Design review of a nanobody against a bacterial tetratricopeptide repeat protein

The target was a tetratrico peptide repeat group 5 domain-containing protein from Bacilli, or possibly one domain of it: MSSEELEDALLGLGSTYRTLGEYEKSKQIFLKGMETYPDNKAIQTFYAMTLYNLKEHSKAMEILLNCLTETTKDPAILSYRKAIDFYSNQLDRLWK

The starting binder was a 112-residue nanobody (VHH): EVQLVESGGGLVQAGGSLRLSCVASGIGAVLEVMAWYRQPPGNERDWVATIGDDITYYADSVKGRFTVSRDNAKNTLYLQMNSLEPEDTATYYCWDILRDIWGQGTLVTVSS

This is the structural model for those sequences.
Amino acid sequence: MSSEELEDALLGLGSTYRTLGEYEKSKQIFLKGMETYPDNKAIQTFYAMTLYNLKEHSKAMEILLNCLTETTKDPAILSYRKAIDFYSNQLDRLWK
Amino acid sequence: EVQLVESGGGLVQAGGSLRLSCVASGIGAVLEVMAWYRQPPGNERDWVATIGDDITYYADSVKGRFTVSRDNAKNTLYLQMNSLEPEDTATYYCWDILRDIWGQGTLVTVSS
Repeated sequence: MSSEELEDALLGLGSTYRTLGEYEKSKQIFLKGMETYPDNKAIQTFYAMTLYNLKEHSKAMEILLNCLTETTKDPAILSYRKAIDFYSNQLDRLWK
Repeated sequence: EVQLVESGGGLVQAGGSLRLSCVASGIGAVLEVMAWYRQPPGNERDWVATIGDDITYYADSVKGRFTVSRDNAKNTLYLQMNSLEPEDTATYYCWDILRDIWGQGTLVTVSS
């Protein structure tokens, strides 16, 4: 038995709870999934979807932007990595 | 505090069946998201099955042979193991995934 099977089961269970509207259960499953599989970007992405449903929009965006800069091979996006990382946890901040 | 206690392990011939139980006790002992793991002798723990409400997932090696279920009135998680093979020999553990609580395990030995 491989750790990939549990990884897929946790992602599936968390996503199923989200689509059923059980957002807090979904969040708890995805938090456990990220603790167990910290390098799995799919779990992080689905976690952000659940955070969106919980109205934690700023945190959801931060996670997705970090996933984007960490996984992209697009040279245009990479050229802005420092800026994306800088704004990712302060999207609501005003710059005057 | 929640405690998990497994039972039902033993010696069984290949092709046989066993039913394992995992009883949750303590203040706030409610089965939510539970799993079964097994540790073959001299090997690492392997995931067997996960259950949340009516949603179940199984490792490929046990699909069609093992069934996880629960009785919420008794705070008991079950693992029905059919068509057992010597490769199923292991100490079986239940795991409360969200609370990160493990039982002490119950030994299953499948002889040829």

The site lay along the target's N-terminal helices. In the starting model, binder framework residues Y37, W47 and D60 met the patch formed by target E5, L6 and A9. CDR2 covered target A9, G12, L13, T16 and Y17 and reached K25, while CDR1 met target I29 and CDR3 met Q28, I29 and K32. Residues are numbered sequentially along each chain, without an antibody numbering scheme.

All structures and effects on binding were computed predictions, and none was measured. Each trial was built on the current lead, the best design up to that point, and compared with it.

In trial 1, A59V was predicted to weaken binding to the target. Binder A59, in CDR2, only grazed target E5, and with valine there the nanobody could not be placed reliably. A branched side chain may have suited this spot less well, although so light a contact did not explain the loss.

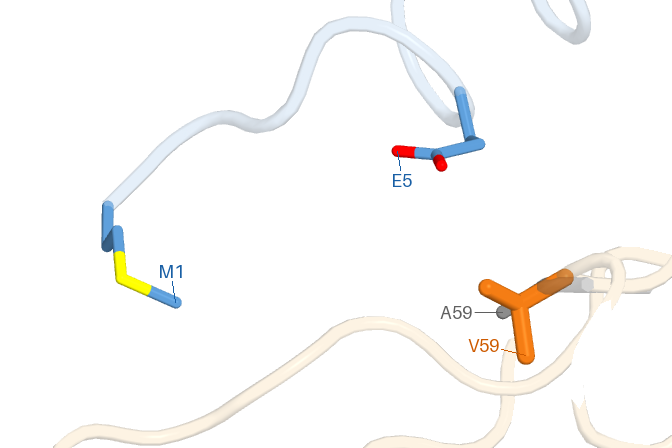
Binder edit A59V near target M1 and E5, with the old side chain in gray, the new one in orange and target residues in blue. In every panel, a dashed line is a polar contact in that particular model; the discussion ignores those that don't recur across predictions.

In trial 2, A59P in the binder was expected to lower affinity for the target. The same glancing contact with target E5 gave way to an uncertain complex. Proline restricts the backbone and lacks an amide hydrogen, so it may have disturbed the local fold.

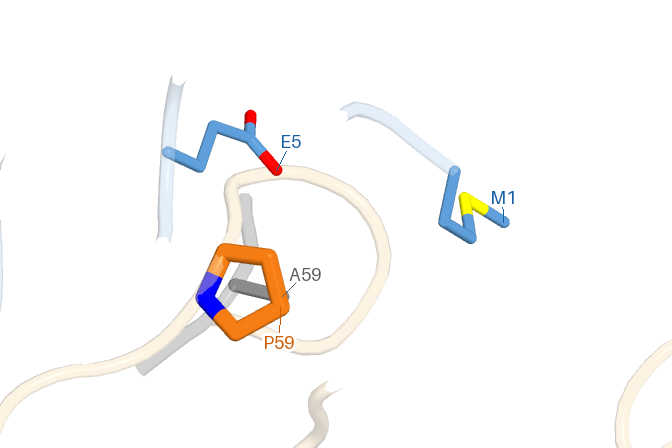
Binder edit A59P near target M1 and E5.

In trial 3, the D53S variant showed greatly reduced predicted binding. Binder D53, in CDR2, had rested against target Y17, hydrogen-bonded to it and formed a salt bridge with target K25. The variant had no dependable binding mode, plausibly because the short, neutral serine could not replace that charge pair.

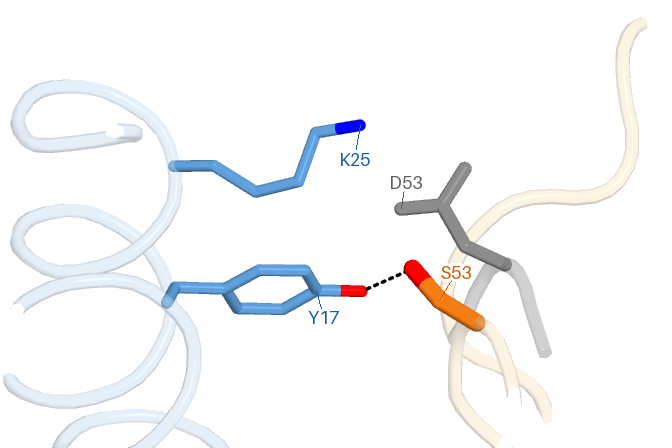
Binder edit D53S with target Y17 and K25.

Trial 4 made V33Y, which modelling rated a far poorer binder than the current lead. Binder V33, in CDR1, had made a hydrophobic contact with target I29. No clear arrangement emerged with tyrosine, whose large ring may have crowded a space suited to valine.

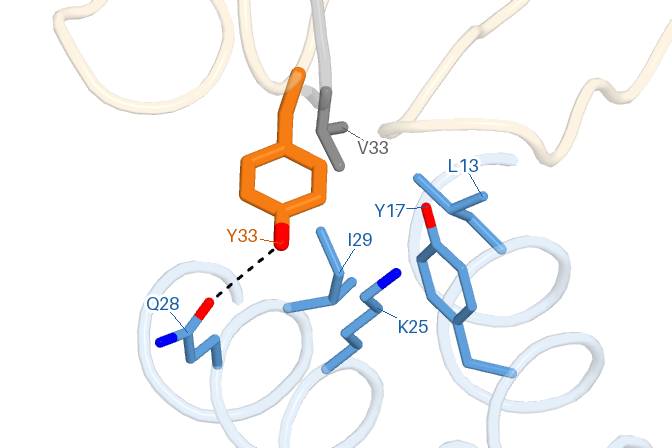
Binder edit V33Y with target L13, Y17, K25, Q28 and I29.

In trial 5, T50A/G52K/L98N was predicted to weaken binding sharply. Binder T50 had brushed target L6 and L13, the G52 backbone had hydrogen-bonded to target Y17, and L98 in CDR3 had leaned on target Q28 and I29. The new contacts could not be established. Bulk at 52 or lost hydrophobic surface at 98 could have contributed, but the edits were not separated.

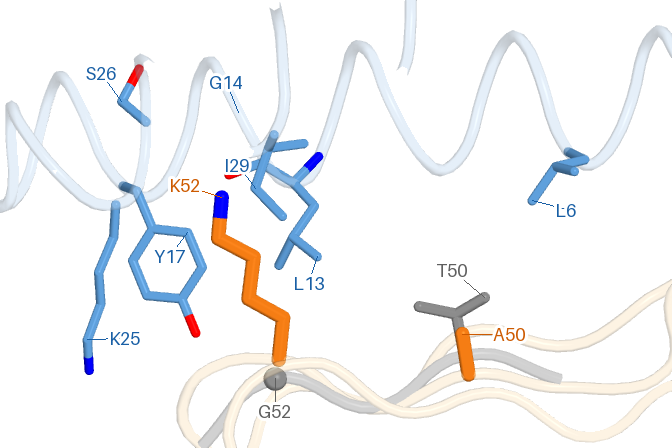
Binder edits G52K and T50A laid onto the earlier design's pose, with target residues including L6, L13, Y17 and K25.

In trial 6, D100Y in the binder was expected to lower affinity greatly. Binder D100, in CDR3, had formed a salt bridge with target K32. Tyrosine removed the charge and added a bulky ring, either of which might account for the poorly defined complex.

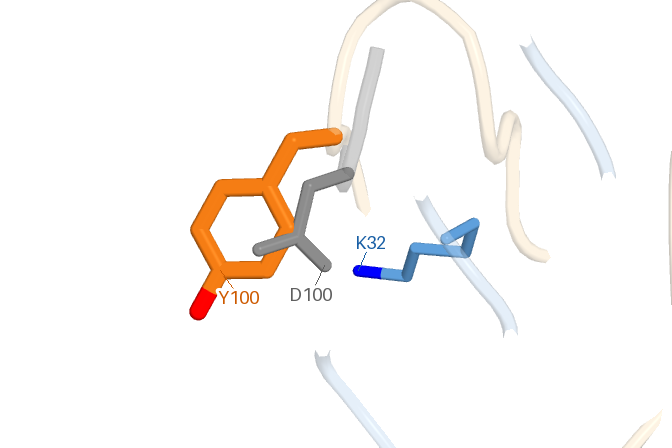
Binder edit D100Y overlaid on the earlier design's pose beside target K32.

In trial 7, the V33S/G52A/D53G variant showed much weaker computed binding. It altered the binder residues that met target I29, Y17 and K25 all at once, and its position on the target was left unsettled. Given trial 3, losing the aspartate may have been enough, although the other edits could have added to the cost.

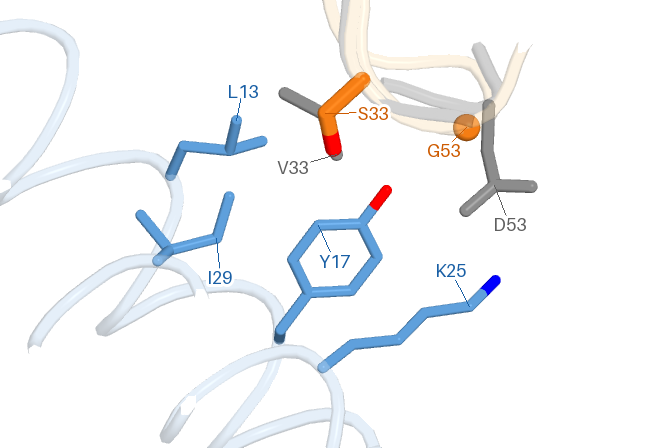
Binder edits V33S and D53G overlaid on the earlier design's pose, with target L13, Y17, K25 and I29.

Trial 8 made W95H, predicted to be a better binder than the current lead. Binder W95, in CDR3, had lain against target K32, whereas the smaller histidine held no consistent target contact. That loss did not explain the gain, though removing bulk may have let neighbouring residues settle better. W95H was carried forward as the current lead.

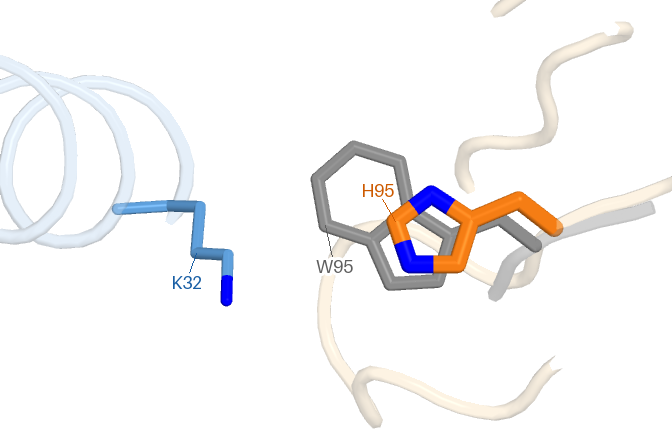
Binder edit W95H beside target K32.

In trial 9, T50R/Y57I/D100Y was computed to weaken binding severely. Binder Y57, in CDR2, had covered target A9, G12 and L13 and hydrogen-bonded to the backbone of the latter two. Binder T50 had only skimmed target L6 and L13, and D100 by now only skimmed target K32. No reliable complex resulted. D100Y had already been costly alone, and a charge near the leucines or the missing ring at 57 may have compounded it.

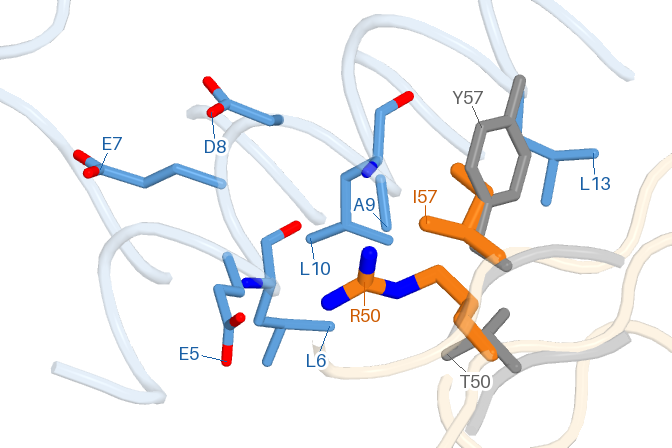
Binder edits Y57I and T50R laid onto the earlier design's pose, with target residues including L6, A9, L10 and L13.

In trial 10, D53S, now on the W95H background, was expected to lower affinity steeply. Binder D53 had retained its contacts with target Y17 and K25 and added a backbone hydrogen bond to Y17. Serine again left the docking uncertain, supporting the inference that the carboxylate mattered.

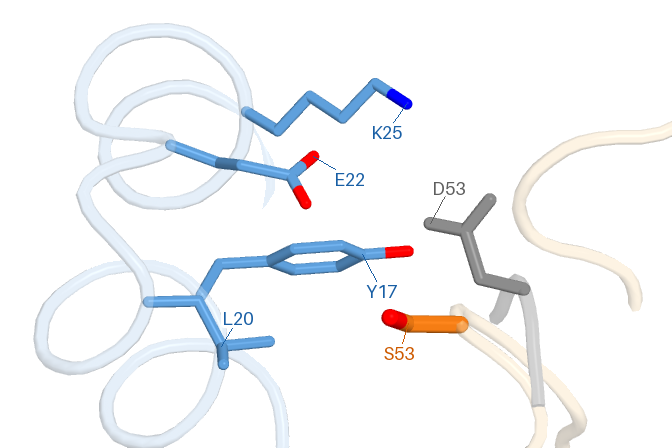
Binder edit D53S with target Y17, L20, E22 and K25.

In trial 11, the T50Y/G52V/I55F variant showed greatly reduced modelled binding. Binder I55 had nestled against target L13, T16 and Y17, near the backbone bond from G52 and the light contacts of T50. All three edits enlarged CDR2 residues, so crowding against the helix was a plausible reason that no convincing fit emerged.

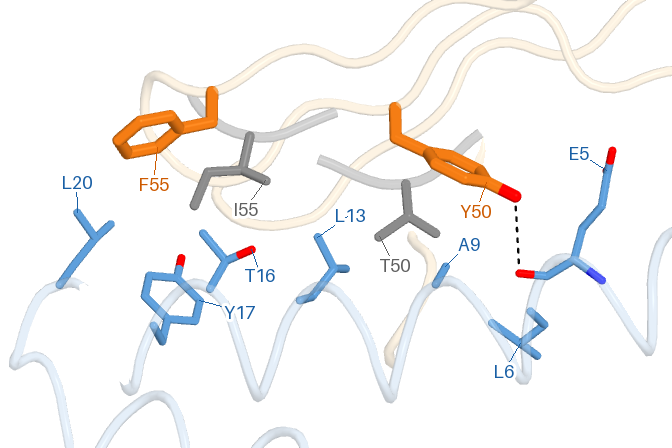
Binder edits I55F and T50Y with target residues including L6, A9, L13, T16 and Y17.

Trial 12 made I55Q/A59H/I97D, predicted to be a much poorer binder than the current lead. Polar side chains replaced binder I55, on target L13, T16 and Y17, and binder I97, on target K32, while histidine replaced the alanine near target E5. The complex was too uncertain to show whether D97 paired with the lysine. Lost hydrophobic packing was one possible cause, but no single edit could be blamed.

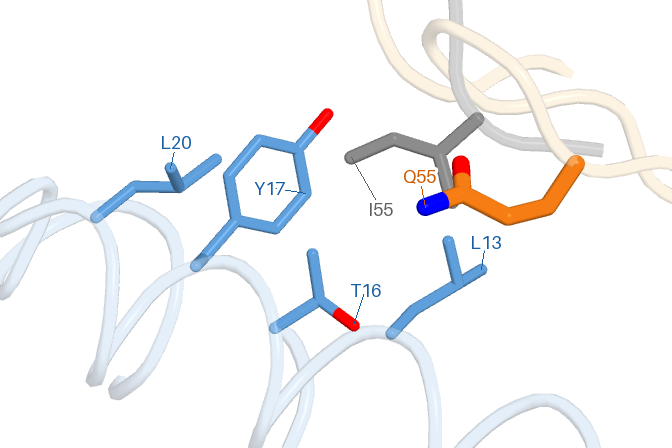
Binder edit I55Q with target L13, T16, Y17 and L20.

In trial 13, G52R/Y57E/L98H was predicted to weaken binding drastically. Binder G52 had bonded to target Y17, Y57 had covered target A9, G12 and L13, and L98 had met target Q28. The variant gave no trustworthy contacts. A long arginine in place of glycine and a carboxylate facing a nonpolar patch both seemed unfavorable, though their shares were unknown.

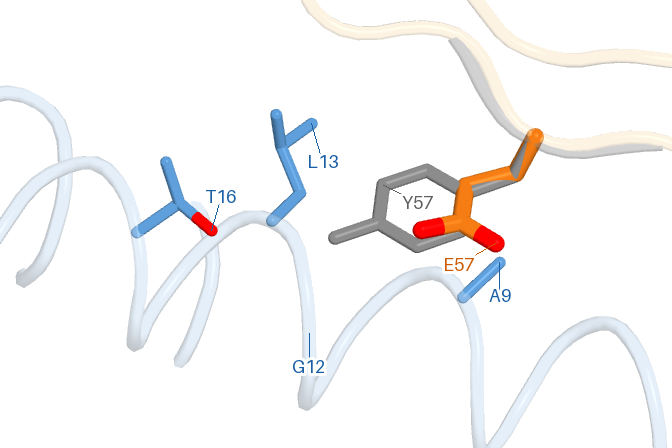
Binder edit Y57E overlaid on the earlier design's pose, with target A9, G12, L13 and T16.

In trial 14, Y57F in the binder was expected to raise affinity for the target. Phenylalanine kept the packing against target A9, G12 and L13 while giving up the hydrogen bonds to the target backbone. Alanine and glycine leave a shallow hollow on a helix where a ring can lie, and burying the hydroxyl there may have cost more than its bonds returned. Y57F joined W95H in the current lead.

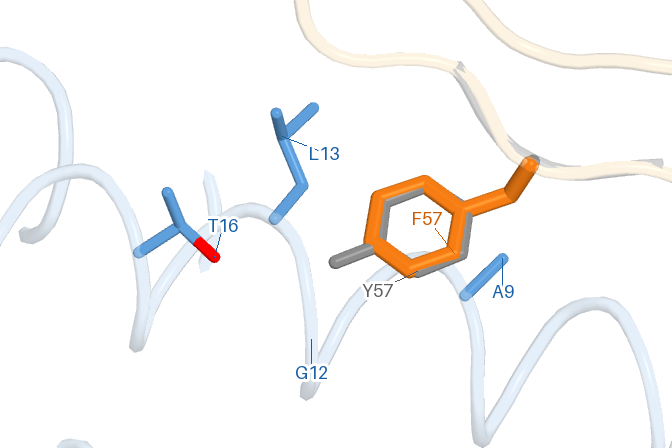
Binder edit Y57F with target A9, G12, L13 and T16.

In trial 15, the G52K variant showed far weaker predicted binding. In the current lead, binder G52 no longer hydrogen-bonded to target Y17 and only brushed it and L13, yet lysine left the nanobody without a clear placement. Glycine probably mattered for its small size or backbone freedom, consistent with the losses in every combination that replaced it.

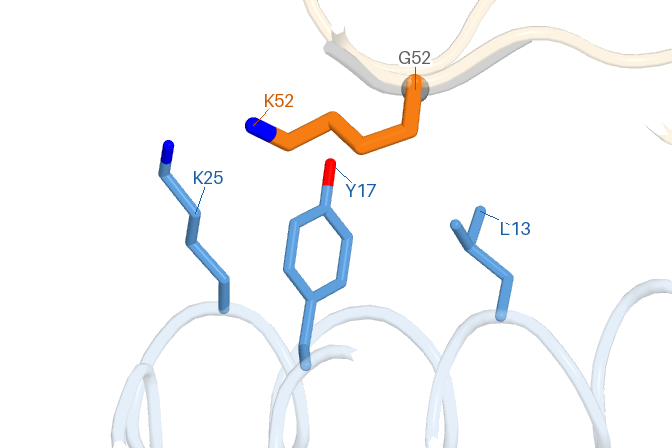
Binder edit G52K laid onto the earlier design's pose, with target L13, Y17 and K25.

Trial 16 made V30T, predicted to bind about on par with the current lead. Neither valine nor the similarly shaped threonine at this CDR1 position made lasting contact with the target, which probably explained the tolerance. The edit was not kept.

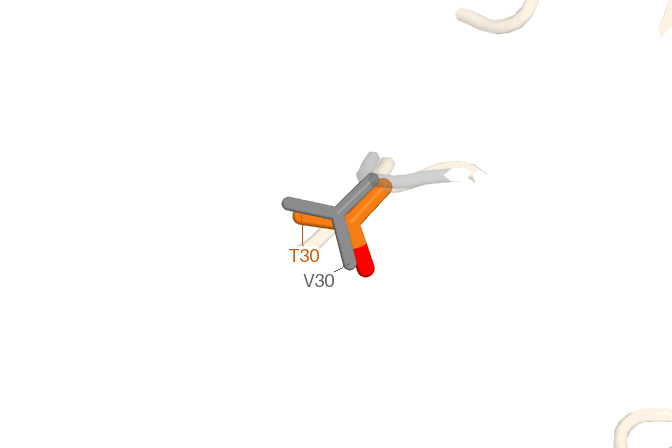
Binder edit V30T, with no target residue close enough to be drawn.

In trial 17, G28N/H95F/I97V was predicted to strengthen binding to the target. Binder I97 had by then come to rest on target L10, and valine reached both L6 and L10. Binder F95 lightly touched target L6 where histidine had made no stable contact, and position 28 in CDR1 stayed out of the interface.

Elsewhere, binder W47 gained packing against target S3 and E4, and T50 against target L6. Binder D60 lost both its backbone hydrogen bond to target E5 and its like-charge approach to that residue. Better coverage of the leucines may have driven the gain, but no edit was isolated. All three entered the current lead.

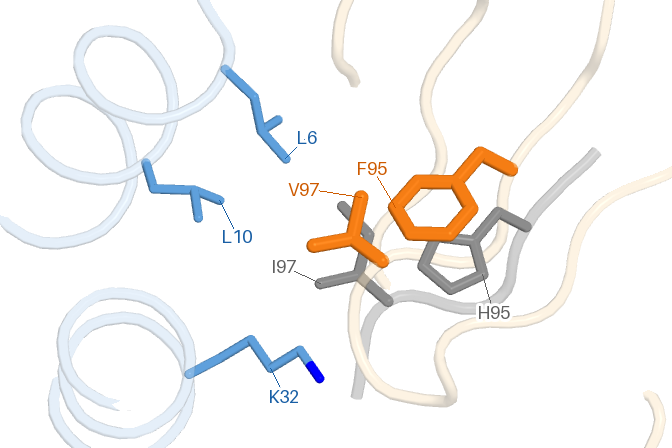
Binder edits I97V and H95F with target L6, L10 and K32.

In trial 18, F57M in the binder was expected to lower affinity greatly. Binder F57 had lain across target A9, G12 and L13, and methionine yielded no well-defined complex. Since methionine is also nonpolar, the patch appeared to need the flat, rigid shape of an aromatic ring.

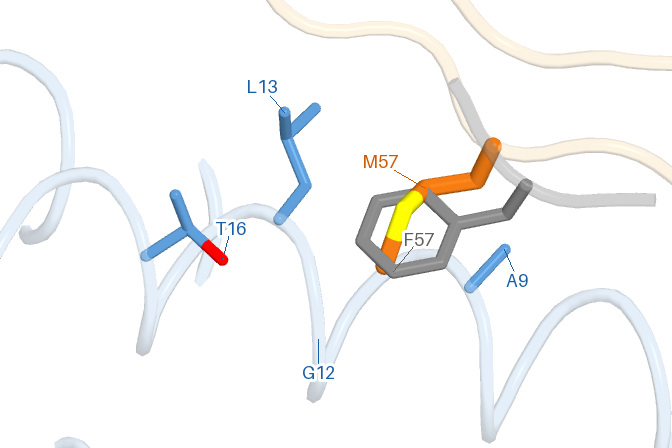
Binder edit F57M with target A9, G12, L13 and T16.

The best design overall came from trial 17 and differed from the start by G28N/Y57F/W95F/I97V. Its interface was modelled with confidence, and it was predicted to bind far better than the starting nanobody.

Its sequence was: EVQLVESGGGLVQAGGSLRLSCVASGINAVLEVMAWYRQPPGNERDWVATIGDDITFYADSVKGRFTVSRDNAKNTLYLQMNSLEPEDTATYYCFDVLRDIWGQGTLVTVSS

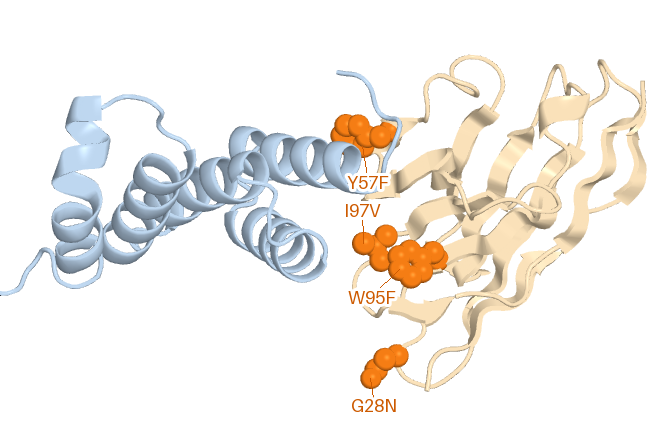
The whole final complex, with the target in pale blue, the binder in pale orange and side chains that differ from the start as orange spheres.

Against this target, the predictions favored a close-fitting nonpolar surface flanked by acidic partners for two lysines. Binder position 57 called for an aromatic ring over target A9, G12 and L13, with phenylalanine ahead of tyrosine. Aspartate was favored at binder 53, facing target Y17 and K25, and at 100, facing target K32. Compact residues were preferred at binder G52, V33 and A59. Each of these preferences was supported by a single edit.

The rest of the final interface came from binder I55 on target L13, T16 and Y17, V97 on target L6 and L10, L98 on target Q28 and K32, T50 on target L6, and W47 across target S3 to L6 and A9. Mostly nonpolar side chains appeared to suit these positions, although none was edited alone. At binder 95, designs with a ring smaller than tryptophan were favored. Like charges remained close between binder D60 and target E4, and between binder D100 and target E35, at unknown cost.

The predictions argued against enlarging binder 33, 52 or 59, removing the acid at 53 or 100, or replacing the ring at 57 with an aliphatic chain. On the weaker evidence of combined edits, they also disfavored bulk at 50 and polar residues at 55, 97 and 98.